Swapping side chains on a nanobody against a Nonomuraea STAS domain protein

The starting design is a nanobody whose CDR loops lie across the strands and neighbouring loops of its target, a STAS domain-containing protein from Nonomuraea. All structures and binding effects here come from a prediction model, not from lab measurements.

Target: MNVQERLLYQDQQLTVLMATGPAAPGVPAVTLIGEIDASNSPALATTLAGCRSQGTYIVVDTGSLSFIDVSGLRVLVMPTLPPSQRWIRLHNVTPYQRRLLRMMGWFYQPRVRHVPLQG

Starting nanobody: EVQLVESGGGVVQPGGSLRLSCAASGFTLPWFIMYWYRQAAGIERELIATIKNRGKTEYVDSVKGRFTISRDNSENTMYLQMNSLRAEDTGLYYCARKIPYFQGTYYWGQGTLVTVSS

Here is the predicted structure of the unmutated complex.
């Protein structure tokens, strides 16, 4: 299986890629690689908003993040919106990320699927 | 098409050195976290070294101080410099990259064999 990638955003600590080509998911799908903190979470928000224009939601794979703080999680989870109005669905959420969400009281339940990595 | 091709394996004596290469095509290698794994006969593949998209490296304890992972972005190639080789380092060495959106899946090369024997 060969998923093609297009670069959407890159800085010194974060790379954001969109899946392209025939093996790509049927909705906009984005991979986050590296680290997210307050220095780049506004740019991430702008980047992801630009992906939305055509569908009801986008998919964001967080499994390749080595670090994410509350500022990054706020961008992804949208805690000020009702769950039915959130437009980001997270894939491959790590145990560290789930723990941080729980500490914040931000409940994000995957839609009828397992967290991809049991690590 | 994503492809990874390992090379540089061979037979060396204990205390010797080898440099492995992982040539990547179909993707821009420094955009991704890249891994080196090894597999001894009868054992599962073992992660031994990681280079992150920012160039930070991590190693398992058994190779720390002896192995160095690096890359050449102009050649889209990752390397593993292996020094002070020991008999327990014998095995098939693989480079790998994760496949996003699919749990537990990687692109793998075919592997390159390293044999450390006197």
């Amino acid at each position: 299986m060969n998923v093609q990638e297009r670069l959407l955003y890159q800085d010194q600590q974060l790379t954001v890629l969109m899946a392209t080509g025939p093996a790509a998911p049927g909705v906009p799908a984005v991979t986050l690689i590296g680290e997210i903190d307050a220095s780049n979470s506004p740019a991430l928000a702008t980047t992801l908003a630009g992906c939305r224009s055509q569908g009801t939601y986008i998919v964001v794979d967080t499994g390749s993040l080595s670090f994410i703080d509350v500022s990054g999680l706020r961008v992804l989870v949208m805690p000020t919106l009702p769950p039915s109005q959130r437009w980001i669905r997270l894939h491959n959420v790590t145990p560290y990320q789930r723990r941080l969400l729980r500490m914040m009281g931000w409940f994000y339940q995957p839609r009828v699927r397992h967290v991809p990595l049991q690590g | 098409e994503v492809q990874l091709v390992e090379s540089g394996g061979g037979v060396v004596q204990p205390g010797g050195s080898l440099r492995l290469s992982c040539a990547a095509s179909g993707f821009t290698l420094p955009w991704f976290i890249m891994y080196w794994y090894r597999q001894a006969a009868g054992i599962e593949r073992e992660l031994i070294a990681t280079i992150k998209n920012r160039g930070k490296t991590e190693y398992v304890d058994s190779v720390k101080g002896r192995f160095t992972i690096s890359r050449d972005n102009s050649e889209n190639t990752m390397y593993l410099q292996m020094n002070s080789l020991r008999a327990e380092d014998t095995g098939l060495y693989y480079c790998a990259r994760k496949i996003p959106y699919f749990q537990g899946t990687y692109y793998w090369g075919q592997g390159t064999l390293v044999t450390v024997s006197s």

Numbering is sequential along each chain, with no antibody scheme applied. In CDR1, Trp31 and Phe32 cover the target's Leu7, Leu17 and Ile33. In CDR2, Arg54 forms a salt bridge with target Glu35. In CDR3, Arg97 pairs with target Glu5, while Tyr101 lies against target Ala29, Val30 and Asp61. Each mutant is made from the running best and compared with it.

Y101F is expected to give a stronger binder and becomes the running best. The tyrosine hydrogen-bonds to target Thr31 and the backbone from Ala29 to Thr31. Phenylalanine gives up those bonds, keeps its backbone bond to target Asp61, and trades contact with Ala19 and Pro25 for Val59 and His91. Without the hydroxyl, the ring may settle more snugly among these largely nonpolar neighbours.

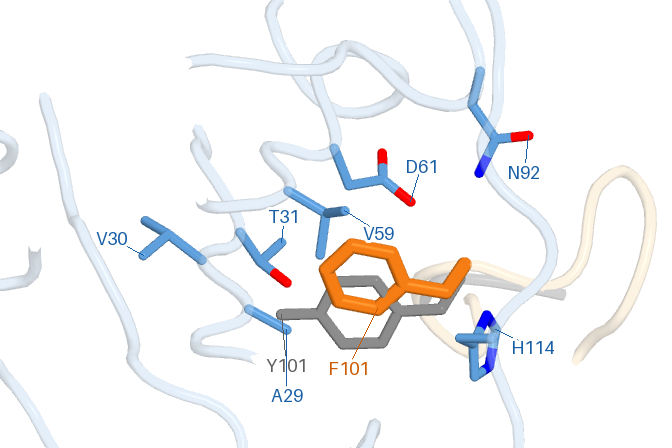
Y101F, with the old side chain gray, the new one orange, and target residues including Ala29, Thr31, Val59 and Asp61 blue. Throughout, dashed lines are the polar contacts of just the one model drawn; the discussion ignores those that don't recur across predictions.

With F32L, the prediction is a far weaker binder. Phe32 rests against target Glu5, Leu17 and Ile33, and the leucine mutant cannot be placed reliably. Leucine is hydrophobic too, so the patch probably needs the breadth of a ring.

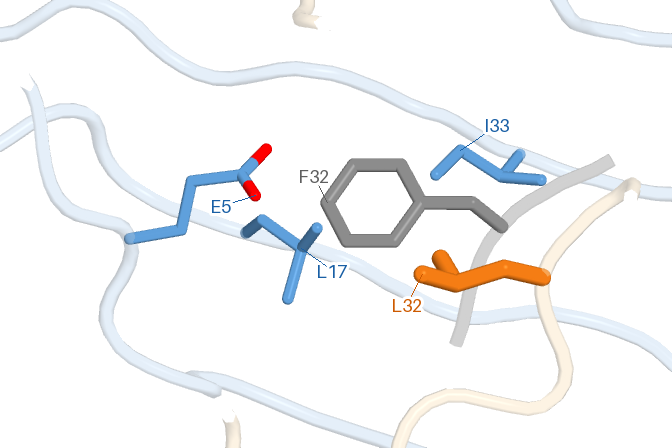
F32L beside target Glu5, Leu17 and Ile33.

F101Q is expected to bind much more weakly. It puts a flexible, polar amide where the ring meets target Val30, Val59 and His91. Lost hydrophobic packing is the likely cost, though the mutant's position on the target is uncertain.

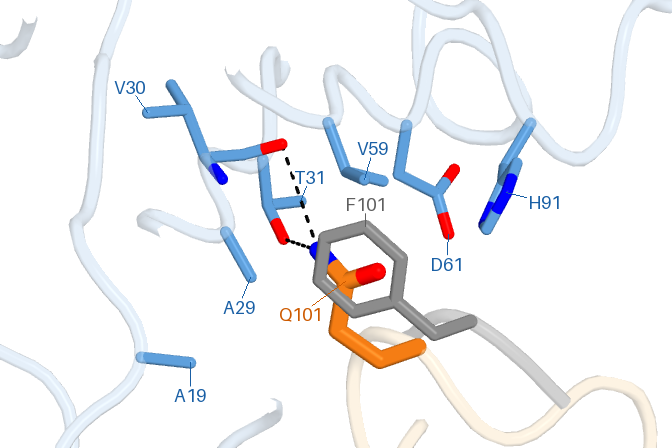
F101Q among target Ala29, Val30, Val59 and His91.

F101R also comes out as a far weaker predicted binder. Arginine could in principle pair with target Asp61, but no convincing complex emerges. Its charge presumably suits the valines around the ring poorly.

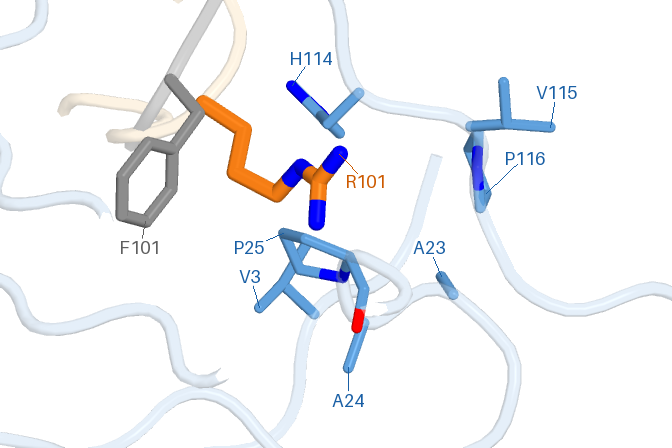
F101R laid onto the earlier design's pose, near target Pro25, His114 and Pro116.

Combining F101Y and Q103Y is expected to make a weaker binder. This restores the hydroxyl at 101 and adds a bulky ring where Gln103 only grazes target Asn92. There is no dependable structure to read, and since tyrosine at 101 already trails phenylalanine, Q103Y cannot be judged separately.

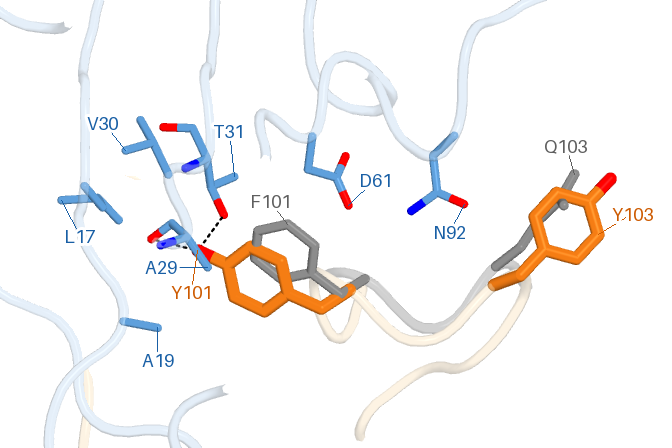
F101Y and Q103Y with target Ala29, Thr31, Asp61 and Asn92.

N53V with Q103P yields a stronger predicted binder, and both swaps enter the running best. In CDR2, Asn53 hydrogen-bonds to target Thr15 and the backbone of target Ile33. Valine loses those bonds but stays against that isoleucine and also meets Gln13. In CDR3, proline sits more fully against target Asn92. Elsewhere, binder Trp31 gains hydrogen bonds to target Gln10 and Thr15, while binder Arg54 lets go of Gln12. This comparison alone cannot divide the credit between the swaps.

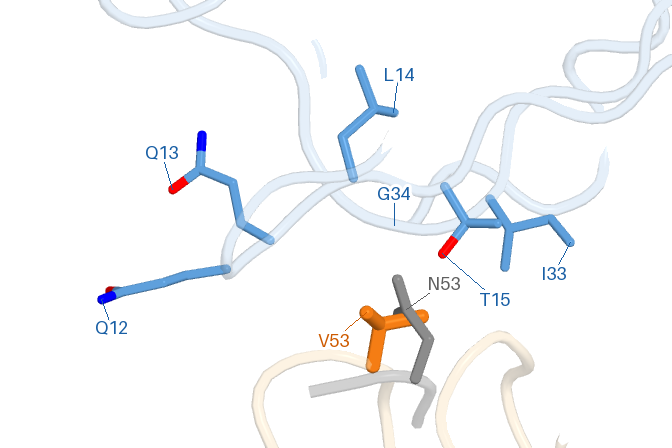
N53V beside target Gln13, Thr15 and Ile33.

I99V leaves predicted binding about the same and is not carried forward. Ile99 in CDR3 just brushes target Met1, and the shorter valine makes no lasting contact, so that touch seems dispensable.

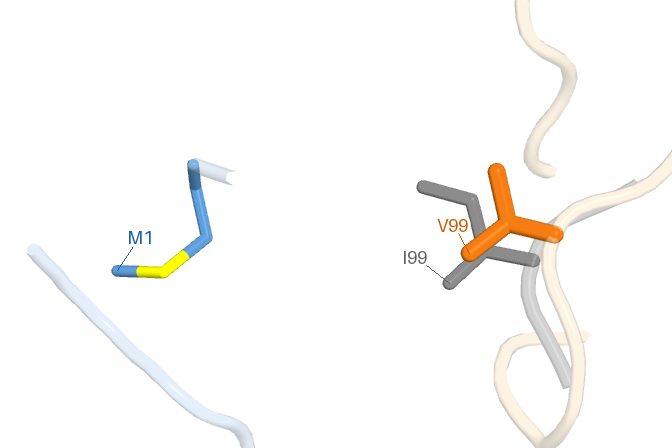
I99V near target Met1.

A much weaker binder is expected from F101H. Histidine stays against target Ala29 and Asp61 and adds a hydrogen bond to Thr31, but loses Val30, Val59 and His91. As with tyrosine, a polar bond here appears to be poor compensation for phenylalanine's packing.

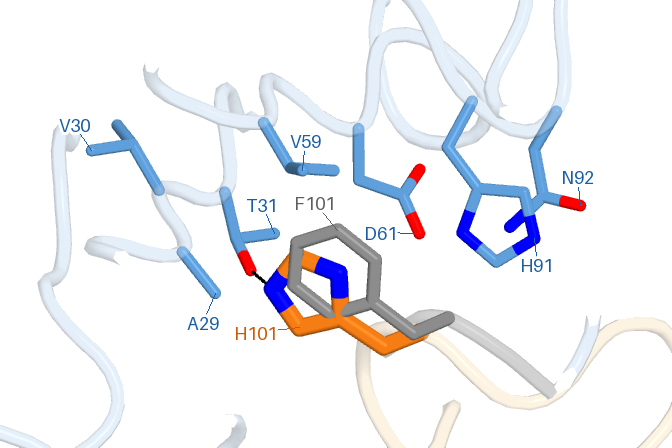
F101H among target Val30, Thr31, Val59 and Asp61.

K98N is predicted to weaken binding sharply. Lys98 in CDR3 only skims target Gly63 and Ser64, and the mutant has no trustworthy placement, so contacts do not explain the drop. The lysine may help shape the loop.

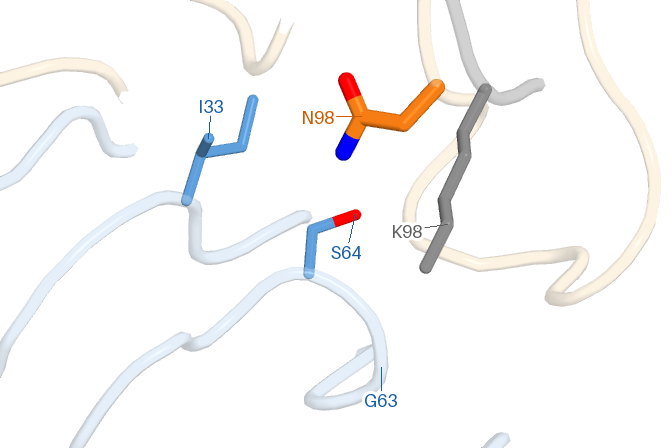
K98N laid onto the earlier design's pose, near target Ile33, Gly63 and Ser64.

Together, W31Y and K56R make for a far weaker expected binder. Tyrosine keeps the tryptophan's hydrogen bonds to target Gln10 and Thr15 but no longer reaches Leu7. In CDR2, Arg56 gains a salt bridge to target Glu35 where lysine had no regular partner. Binder Phe101 also shifts from target Val59 and His91 toward Ala19 and Thr31. The lost packing may outweigh the new charge pair, but neither swap is tested alone.

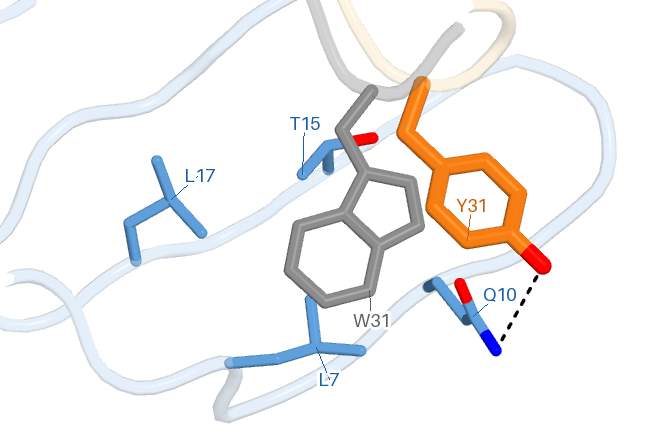
W31Y beside target Leu7, Gln10 and Thr15.

P103Q is expected to produce a stronger binder and becomes the running best. Both proline and the restored glutamine lie against target Asn92, so that contact does not explain the gain; perhaps proline constrains the loop too much. The design now differs from the Y101F mutant only by N53V, which points to the valine as the useful half of the earlier pair.

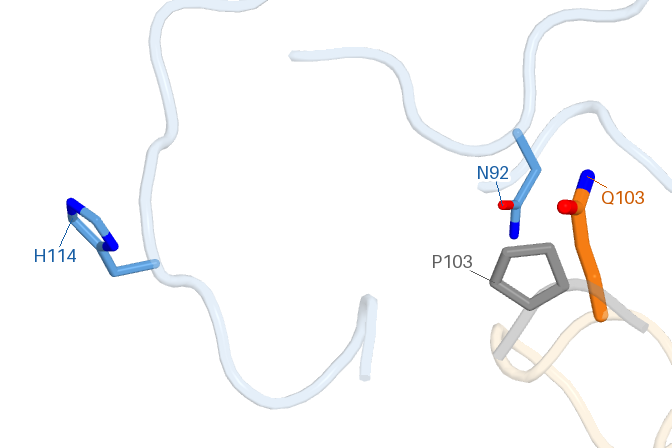
P103Q with target Asn92 and His114.

For P100D plus F101Y, the model predicts a far weaker binder. The nanobody shifts on the target. Pro100 rests on target Thr31, whereas aspartate hardly reaches Ser66 and Tyr96, and residue 101 leaves its usual site for target Ser66 and Phe67. Binder Lys52 and Val53 lose their respective contacts with target Ser66 and Ile33. Replacing a rigid proline with a charge may upset CDR3, though the tyrosine could contribute.

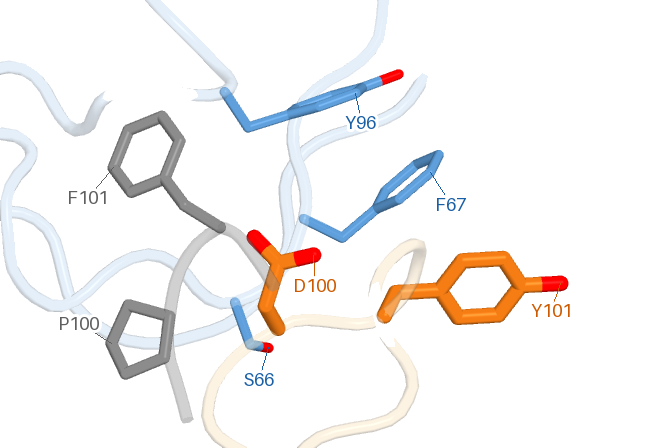
P100D and F101Y, with the old binder laid onto the new pose, near target Ser66, Phe67 and Tyr96.

R54Y is expected to be a much weaker binder. Arg54 lies along target Gln13, hydrogen-bonds to it and pairs with Glu35. The mutant's binding mode is unresolved, but a neutral ring cannot form that salt bridge, which is a plausible cause.

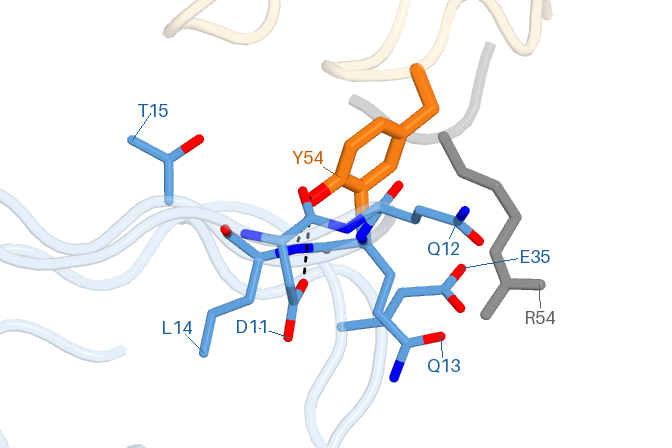
R54Y beside target Gln12, Gln13 and Glu35.

G26Y brings a large fall in predicted binding. Neither residue at this CDR1 position keeps in touch with the target, so the interface offers no explanation. Glycine may allow a backbone turn that tyrosine resists.

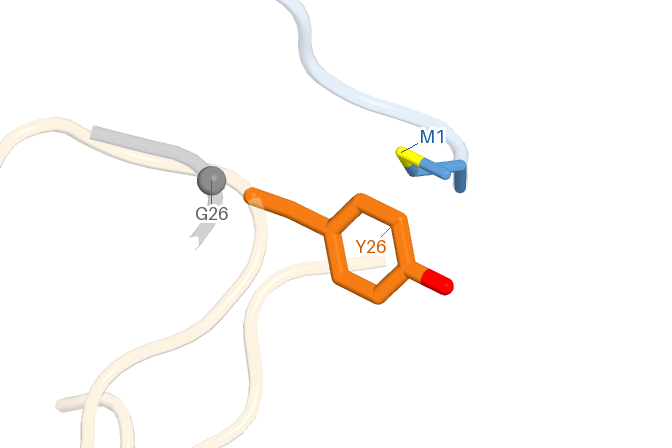
G26Y with target Met1.

Pairing G26S with W31L likewise gives a far weaker expected binder. Trp31 spans target Leu7, Gln10 and Thr15, which leucine is probably too small to cover. However, the complex cannot be modelled with confidence, and losing the glycine could matter as well.

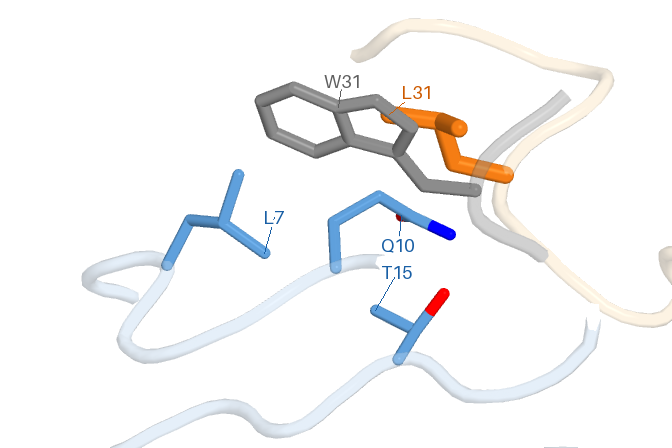
W31L beside target Leu7, Gln10 and Thr15.

A weaker binder is expected with Q103L. Leucine meets target Asn92 just as glutamine does, so the contacts leave the cause open. Since proline also trails glutamine, a polar amide may simply be the better neighbour for that asparagine.

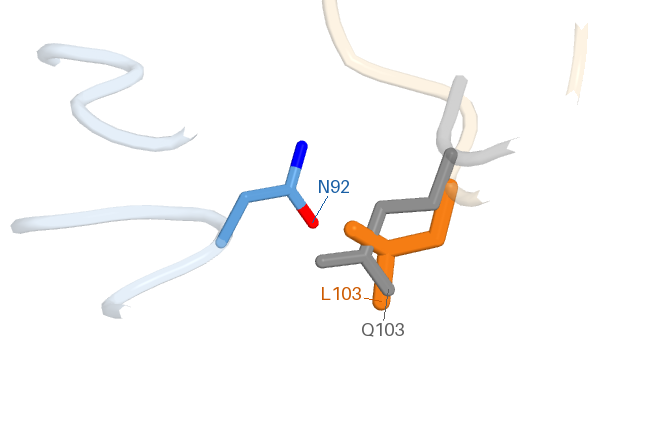
Q103L next to target Asn92.

I33S is modelled as a far weaker binder. The nanobody's Ile33, in CDR1, presses against the target's own Ile33, while serine scarcely reaches it. A small polar side chain likely leaves that hydrophobic surface poorly covered.

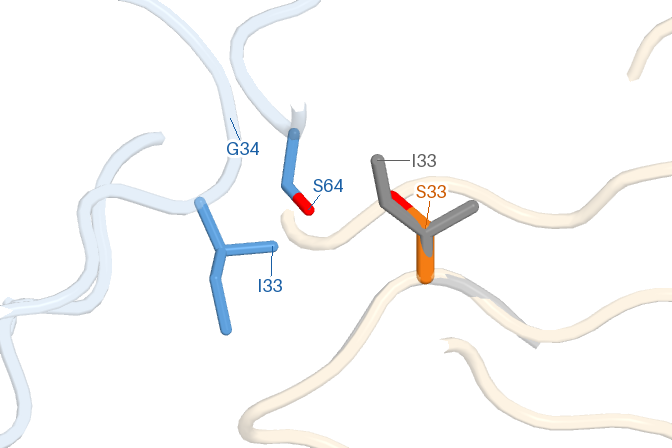
Binder I33S facing target Ile33, Gly34 and Ser64.

V53L is expected to bind more weakly. Leucine keeps the contact with target Ile33 but exchanges Gln13 for Leu14 and Gly34. With asparagine also behind valine, the site seems to prefer a side chain that is both nonpolar and compact.

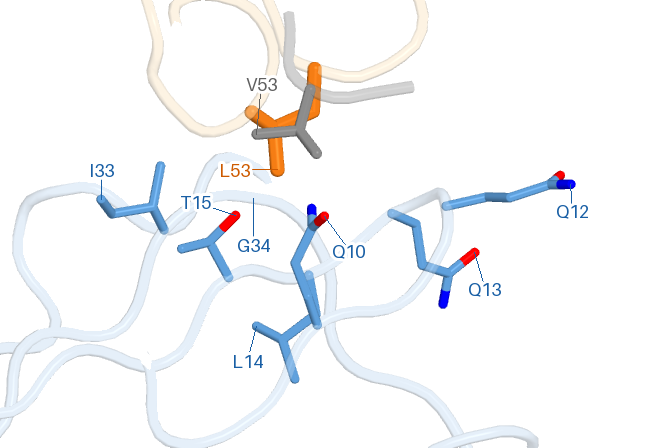
V53L among target Gln13, Leu14, Ile33 and Gly34.

The best design overall is the start plus N53V and Y101F. It is expected to be a far stronger binder than the start, although its predicted interface is only moderately confident.

Final nanobody: EVQLVESGGGVVQPGGSLRLSCAASGFTLPWFIMYWYRQAAGIERELIATIKVRGKTEYVDSVKGRFTISRDNSENTMYLQMNSLRAEDTGLYYCARKIPFFQGTYYWGQGTLVTVSS

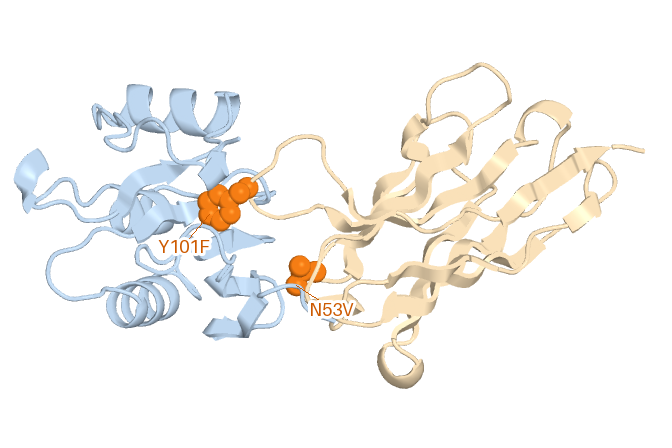
The final complex, with the target pale blue, the binder pale orange, and the N53V and Y101F side chains as orange spheres.

For this target, the predictions favor close hydrophobic packing across the strands, with charge pairs alongside. Binder position 101 does best as phenylalanine against target Ala29, Val30, Val59 and His91, and every more polar alternative tried fares worse. Target Ile33 is best covered by the binder's aromatic Phe32, aliphatic Ile33 and compact Val53. Binder Arg54 suits target Gln13 and Glu35, and Gln103 suits target Asn92. The best design also keeps Trp31 on target Leu7, Pro100 on Thr31 and Arg97 paired with Glu5, though no single swap tests these.

The predictions argue against shrinking the hydrophobic CDR1 side chains, enlarging Val53 to leucine, or giving up packing for an extra hydrogen bond. They also favor leaving binder Gly26 and Lys98 alone, even though these make little or no contact with the target.